User: The target is acetolactate synthase from Rhodobacterales.

Target sequence: MVPVPSGQHVELTEVLLDDTPGETWARFRFVAPQIARDGGDISYETAIADMDALCRGLILPYLEEYDLDPRRIVISLSDRDVPFGAADPDATQFFEAYRPNAADCIWEEF

Starting binder sequence: DELKEFIREVKKLRGENPEEFEKKYDVEIDPSLINESGILGMKPERLADGSLVLIVLTYSGNYFTIKEK

Predicted structure:
């Protein structure tokens, strides 16, 4: 269980270093069952706050520990395990991108 | 600012209520492409008539638009 401001259950399921865009993006993919639009109680606004906290509190330390220097961090929350690159119309998914900058995550238009 | 909020409004509705998203927005291509793996980025623009459009950049080098109906 990874701590986030909302207290929802969030588990990191996959970390991908993706060079497809022509630069390195670090994709941190989480499962968070409570964001489900059917029966869940976590709104997009609450999920944004949680993703901001994950970026600063978990992801930046992770990058430092493993000596990774991506150009962009992409965080996704999904209410169920959806394979990367797949579409699941029943799944609820929120995603945000950030540029790492020292101890901060700068939100990017994504 | 207004453009940042437009991006967030689109993403909020797409994530929380896909049926209402498809009623409200006209997506030039397949809305299922709006996901973490299909997108390079989103760029909001204000058209000459004052309306907002979200230009979605894809890995295939193509662009498509999301615009309120």
């Amino acid at each position: 269980m990874v701590p986030v401001p909302s207290g929802q259950h969030v588990e990191l399921t996959e970390v991908l270093l993706d060079d497809t865009p022509g630069e390195t993006w670090a994709r941190f993919r989480f499962v968070a069952p409570q964001i489900a639009r059917d029966g869940g109680d976590i709104s997009y606004e609450t999920a944004i706050a949680d993703m901001d906290a994950l970026c600063r509190g978990l992801i930046l330390p992770y990058l430092e520990e493993y000596d990774l220097d991506p150009r962009r961090i992409v965080i996704s929350l999904s209410d169920r395990d959806v394979p990367f690159g797949a579409a699941d119309p029943d799944a609820t998914q929120f995603f945000e991108a950030y540029r790492p900058n020292a101890a901060d995550c700068i939100w990017e238009e994504f | 600012d207004e453009l940042k909020e437009f991006i967030r409004e689109v993403k909020k509705l797409r994530g929380e209520n896909p049926e209402e998203f498809e009623k409200k927005y006209d997506v030039e291509i397949d809305p299922s492409l709006i996901n973490e793996s299909g997108i390079l980025g989103m760029k909001p623009e204000r058209l000459a008539d004052g309306s907002l459009v979200l230009i979605v950049l894809t890995y295939s080098g193509n662009y498509f638009t999301i615009k309120e109906k």

All structures and binding changes here are computed predictions, unconfirmed by measurement.

Determine whether predicted binding rises with leucine in place of the binder's Arg8 and arginine in place of its Met42.

Model: No, it falls, so the starting binder remains the working design. Arg8, in the first helix, rests against the target's Tyr44 and Trp107, and Met42, in the first strand, against its Phe110. The variant cannot be placed reliably, so its contacts are unknown.

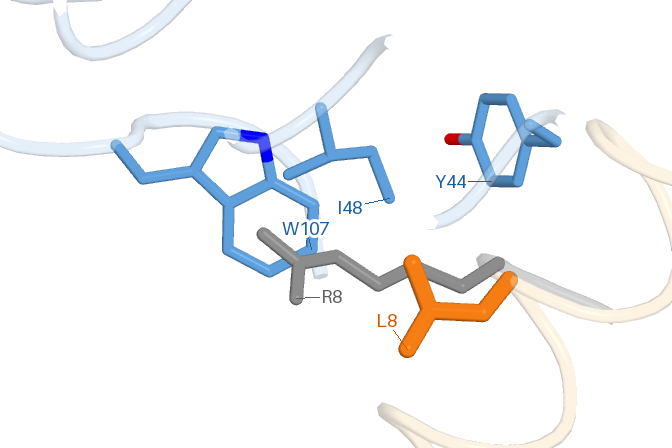
Leucine in place of Arg8 near the target's Tyr44 and Trp107, with the old side chain gray, the new orange and target residues blue. Here and below, any dashes link polar atoms that lie close in one sampled model; a bond that most other predictions lack is treated as absent in the text.

User: Characterise the predicted outcome of tryptophan in place of Glu36 and lysine in place of Tyr59.

Model: Modelled binding improves, and both mutations enter the working design. Loop residue Trp36 keeps contact with the target's Phe95 but gives up glutamate's salt bridge to Arg29. Lys59 loses tyrosine's hydrogen bonds to the target's Asp18 and Arg27. These losses leave the gain unexplained, though new hydrogen bonds elsewhere, including binder Arg14 to the target's Gln93 backbone, may compensate.

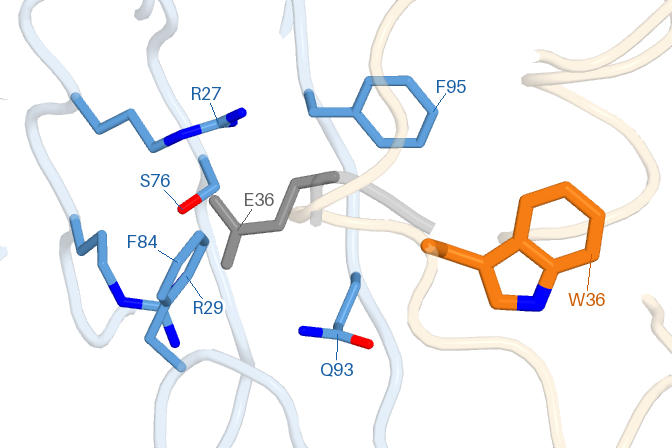
Tryptophan in place of Glu36, with the target's Arg27, Arg29 and Phe95.

User: Could lysine in place of Arg8, phenylalanine in place of Arg14 and glycine in place of Leu33 boost predicted affinity?

Model: No, they likely reduce it. Lys8 still meets the target's Trp107, and position 33 remains marginal. In the first helix, Phe14 cannot reproduce arginine's hydrogen bond to the target's Gln93 backbone, one possible cost.

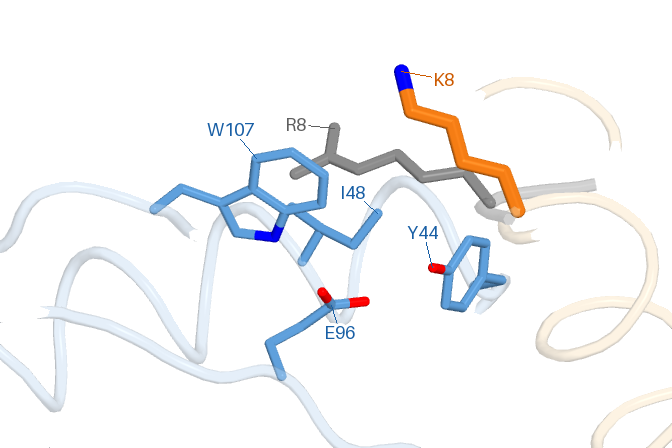
Lysine in place of Arg8, with the target's Tyr44, Glu96 and Trp107.

User: With asparagine in place of Ser32, tyrosine in place of Gly38 and phenylalanine in place of Met42, does predicted binding go down?

Model: Yes, it goes down. In the loop, Asn32 retains the target's Pro89 and Tyr38 settles against its Phe84 and Gly85. Phe42, however, touches only the target's Phe95, whereas methionine also reaches Phe110. A flexible chain may fit between those rings better.

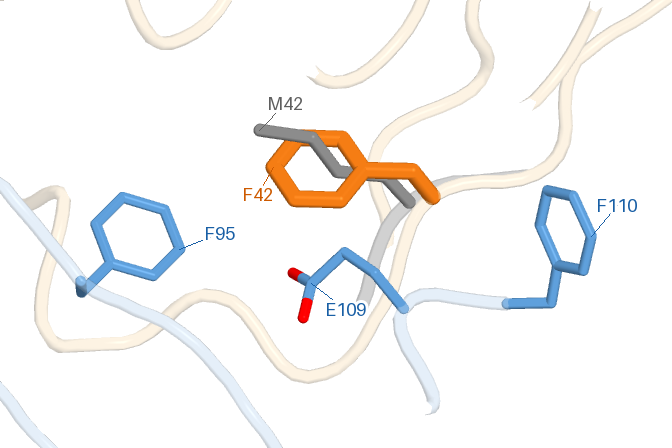
Phenylalanine in place of Met42, with the target's Phe95 and Phe110.

User: Do alanine in place of both Arg8 and Pro18, and glutamate in place of Leu40, make a better predicted binder?

Model: No, predicted binding is far worse, with no dependable placement. The original residues touch the target's Trp107, Arg37 and Pro21, respectively. Shortening the arginine and putting charge at a nonpolar strand contact could both hurt.

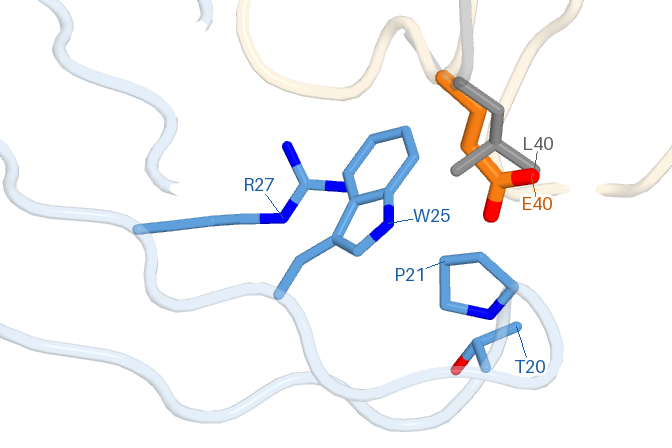
Glutamate in place of Leu40, with the target's Pro21 and Trp25.

User: I need predicted binding at least matching the working design. Do tyrosine in place of Arg8 and methionine in place of both Lys12 and Glu16 clear that bar?

Model: No, the prediction falls far short, and the binding arrangement is uncertain. In the first helix, Lys12 forms a salt bridge with the target's Glu45, and Glu16 hydrogen-bonds to its Tyr44 backbone. Methionine side chains can replace neither interaction.

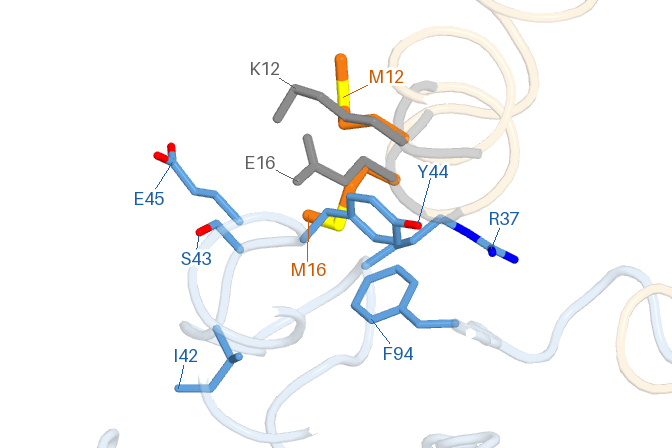
Methionine in place of Lys12 and Glu16, with the target's Tyr44, Glu45 and Phe94.

User: Determine whether predicted binding rises with tyrosine in place of Ile7, glutamate in place of Trp36 and serine in place of Gly41.

Model: Yes, it rises, and all three join the working design. Tyr7, in the first helix, keeps the target's Glu109 contact, adds Trp107 and hydrogen-bonds to the Phe110 backbone. Restored Glu36 pairs with the target's Arg29 and hydrogen-bonds to Ser76. Ser41 only grazes the target. Positions 7 and 36 are plausible contributors, though neither is isolated.

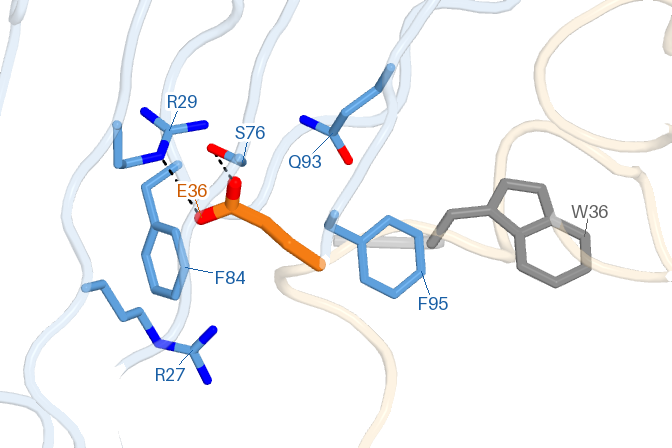
Glutamate in place of Trp36 near the target's Arg29 and Ser76, with the old binder overlaid on the new pose.

User: Characterise the predicted outcome of isoleucine in place of Arg8, lysine in place of Glu16 and tyrosine in place of Glu36.

Model: Modelled binding is greatly impaired. Ile8 loses the target's Trp107. Lys16 leaves the target's Tyr44 for backbone hydrogen bonds at Ile35, Ala36 and Ile42. Uncharged Tyr36 retains only the target's Phe95, forfeiting the salt bridge.

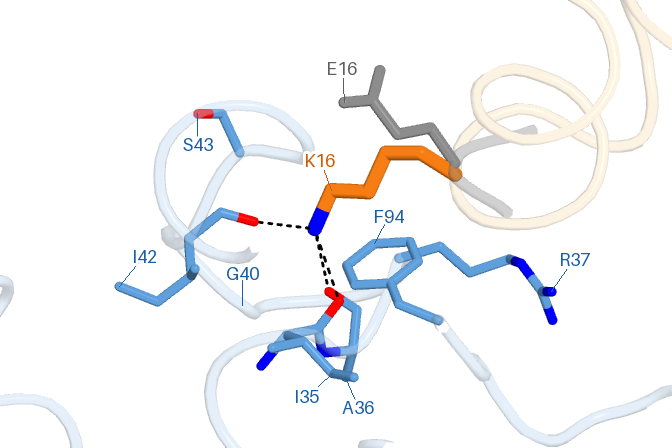
Lysine in place of Glu16, with the target's Ile35, Ala36 and Ile42.

User: Could leucine in place of Glu36 and isoleucine in place of Met42 boost predicted affinity?

Model: No, they likely reduce it sharply. Leu36 touches the target's Phe95 but makes none of glutamate's polar contacts. Branched Ile42 stays against the target's Phe110, yet loses Phe95 and the backbone hydrogen bond with Phe110. Either change could be responsible.

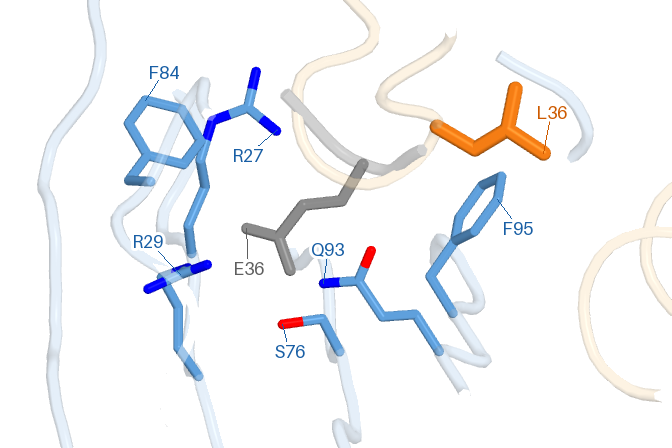
Leucine in place of Glu36, with the target's Arg29, Ser76 and Phe95.

User: With alanine in place of Tyr7 and arginine in place of Lys11, does predicted binding drop?

Model: Yes, it drops steeply. Ala7 seems too short to reach the target. One helical turn along, Arg11 preserves the salt bridge to the target's Glu96 and gains Phe110, but loses Tyr44 and the Phe95 backbone hydrogen bond. Keeping the charge does not preserve lysine's fit.

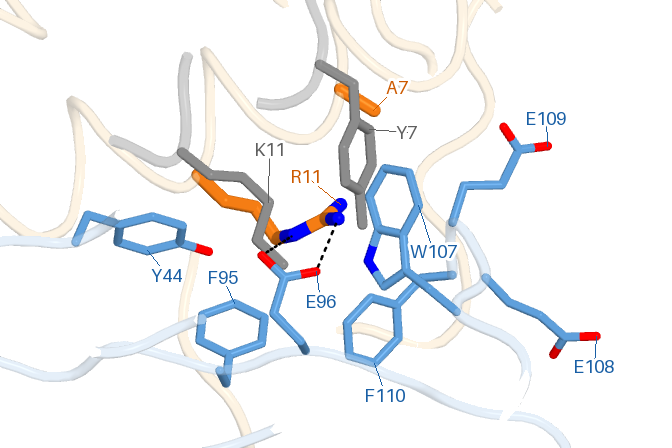
Alanine in place of Tyr7 and arginine in place of Lys11, with the target's Phe95, Glu96 and Trp107.

User: Do leucine in place of Tyr7 and glutamate in place of Leu40 strengthen predicted binding?

Model: No, it becomes much weaker. Leu7 still lies against the target's Trp107 and Glu109 but lacks a hydroxyl for the Phe110 backbone. Glu40 trades the target's Pro21 for Trp25 and a backbone hydrogen bond to Arg72. As before, charge may suit this nonpolar spot poorly.

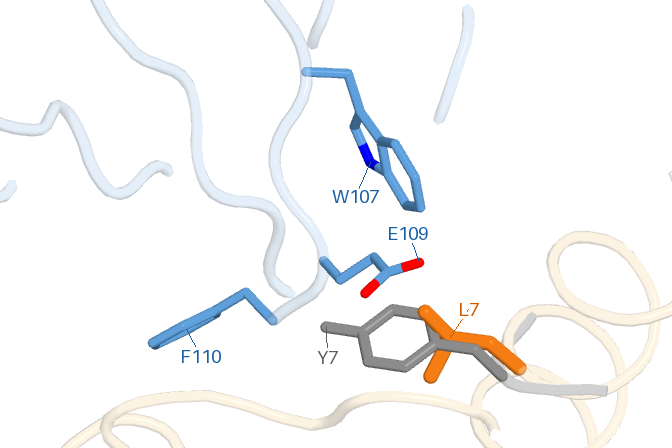
Leucine in place of Tyr7, with the target's Trp107, Glu109 and Phe110.

User: Do isoleucine in place of Gly15 and isoleucine in place of Ser41 at least match the working design's predicted binding?

Model: No, the prediction falls far short. Ile41 remains peripheral, while Ile15, in the first helix, gains contact with the target's Tyr44 and Phe94. Binder Lys11 stops resting against the target's Tyr44 and Phe95, suggesting that the added bulk displaces it.

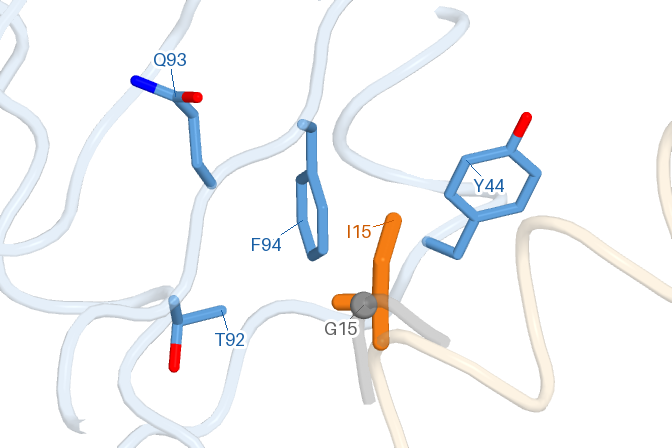
Isoleucine in place of Gly15, with the target's Tyr44 and Phe94.

User: Determine whether predicted binding rises with methionine in place of Lys11, leucine in place of Glu16 and tyrosine in place of Ile34.

Model: No, it falls heavily, and no trustworthy pose emerges. Nonpolar side chains cannot supply Lys11's salt bridge to the target's Glu96 or Glu16's hydrogen bond to its Tyr44 backbone. Loop residue Ile34 has little contact to lose, but tyrosine's effect there is unknown.

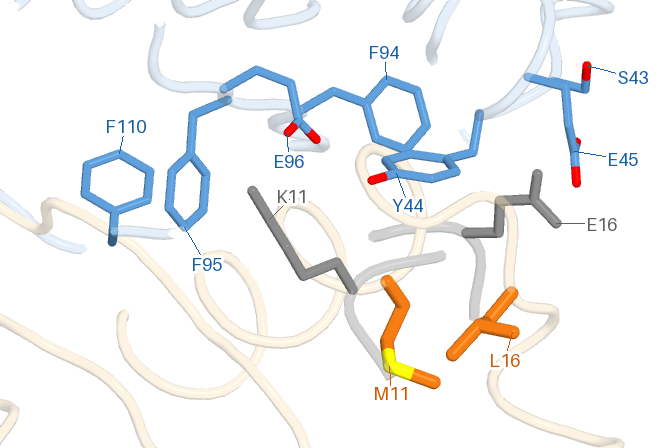
Methionine in place of Lys11 and leucine in place of Glu16, overlaid on the earlier pose near the target's Tyr44 and Glu96.

User: Characterise the predicted outcome of histidine in place of Tyr7, glycine in place of Glu16 and isoleucine in place of Ser32.

Model: Modelled binding is severely impaired. His7 preserves tyrosine's contacts, including the hydrogen bond, so the cause may lie elsewhere. Gly16 loses the target's Tyr44 and could loosen the helix, while Ile32 shifts from the target's Pro89 to Ala87.

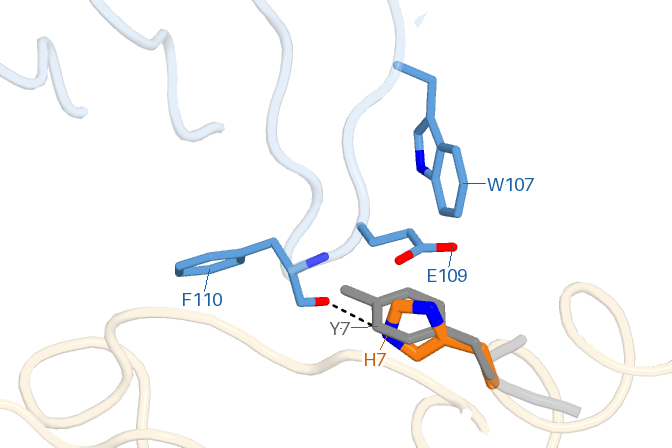
Histidine in place of Tyr7, with the target's Trp107, Glu109 and Phe110.

User: Could valine in place of Ile34 and histidine in place of Lys59 boost predicted affinity?

Model: No, they likely reduce it. Val34 loses a faint contact with the target's Phe95, while His59, in another loop, gains its Pro21. These small changes explain little, although binder Lys11 and Met42 also stop leaning on the target's Phe95.

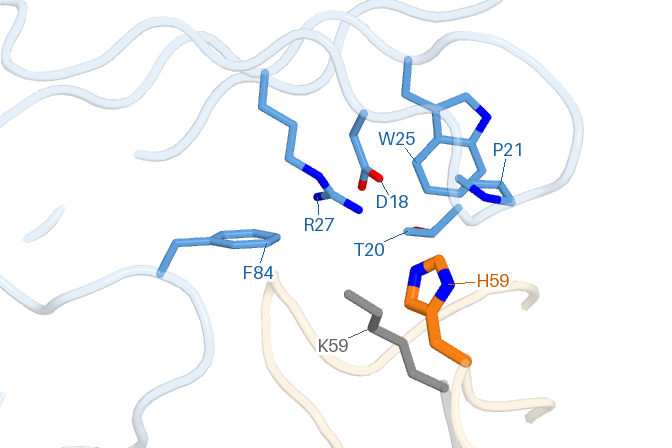
Histidine in place of Lys59, with the target's Asp18, Thr20 and Pro21.

User: With glutamate in place of Lys4 and lysine in place of Ile34, does predicted binding go down?

Model: Yes, by a wide margin. Glu4, early in the first helix, still touches the target's Trp107, but its negative charge may be unwelcome near the target's Glu109. Lys34 meets the target's Ala87, and binder Glu36 no longer nestles against the target's Arg29 and Phe84, suggesting a disturbed loop.

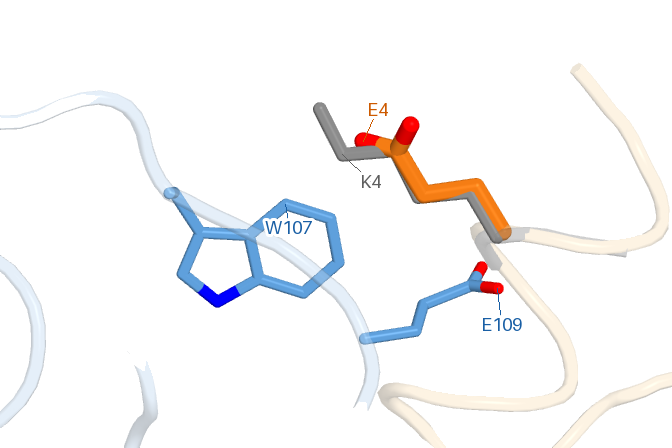
Glutamate in place of Lys4, with the target's Trp107 and Glu109.

User: Do leucine in place of Ser37, asparagine in place of Met42 and valine in place of Lys59 improve predicted binding?

Model: No, it is far worse, and the modelled placement is unreliable. Loop residue Ser37 sits against the target's Phe84 and hydrogen-bonds to its Gly85 backbone, which leucine's side chain cannot do. Polar Asn42 may also substitute poorly for methionine between aromatic rings. Lys59 has only slight contacts to lose.

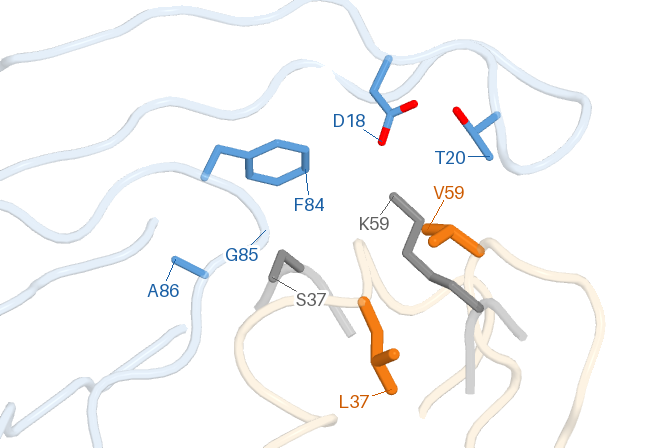
Leucine in place of Ser37 and valine in place of Lys59, with the target's Thr20, Phe84 and Gly85.

User: Do lysine in place of Glu22, valine in place of Ile39 and glutamate in place of Asn62 at least match the working design's predicted binding?

Model: Yes, they are predicted to surpass it, and all three are kept. Val39, in the first strand, rests against the target's Phe110, whereas isoleucine only brushes its Trp25. Positions 22, in the second helix, and 62, in the third strand, make no lasting target contact before or after. Better nonpolar fit is plausible, but indirect charge effects cannot be excluded.

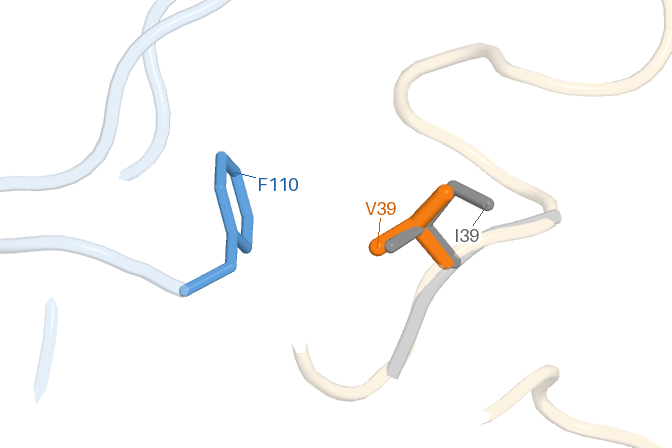
Valine in place of Ile39, with the target's Phe110.

User: Which design is best overall, and what does this target want?

Model: This last working design is predicted to bind far better than the start, with a confidently modelled interface. It differs by Tyr7, Lys22, Val39, Ser41, Lys59 and Glu62.

Final sequence: DELKEFYREVKKLRGENPEEFKKKYDVEIDPSLINESGVLSMKPERLADGSLVLIVLTKSGEYFTIKEK

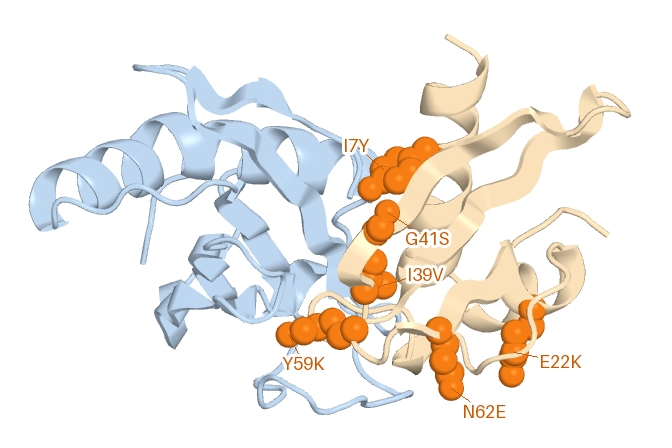
The final complex, with the target pale blue, the binder pale orange and side chains differing from the start as orange spheres.

Mutations always come in groups, so individual preferences are inferences. Along the binder's first helix, the predictions favor Tyr7, a ring with a hydrogen-bond donor, beside the target's Trp107 and Phe110 backbone. They favor long, positive Lys4 and Arg8 against the target's Trp107, Lys11 and Lys12 paired with its Glu96 and Glu45, and Arg14 and Glu16 bonded to its backbone.

In the binder's loop, they favor acidic Glu36 against the target's Arg27 and Arg29, although tryptophan there features in one improvement, and small, polar Ser37 beside the target's Gly85. In the strand, they favor nonpolar Val39 and flexible Met42 against the target's Phe110, and Leu40 against its Pro21.

On the binder, the predictions argue for avoiding bulk at 15, negative charge at 4 or 40, alanine or leucine at 7, and replacement of Arg8, Lys11, Glu16 or Met42.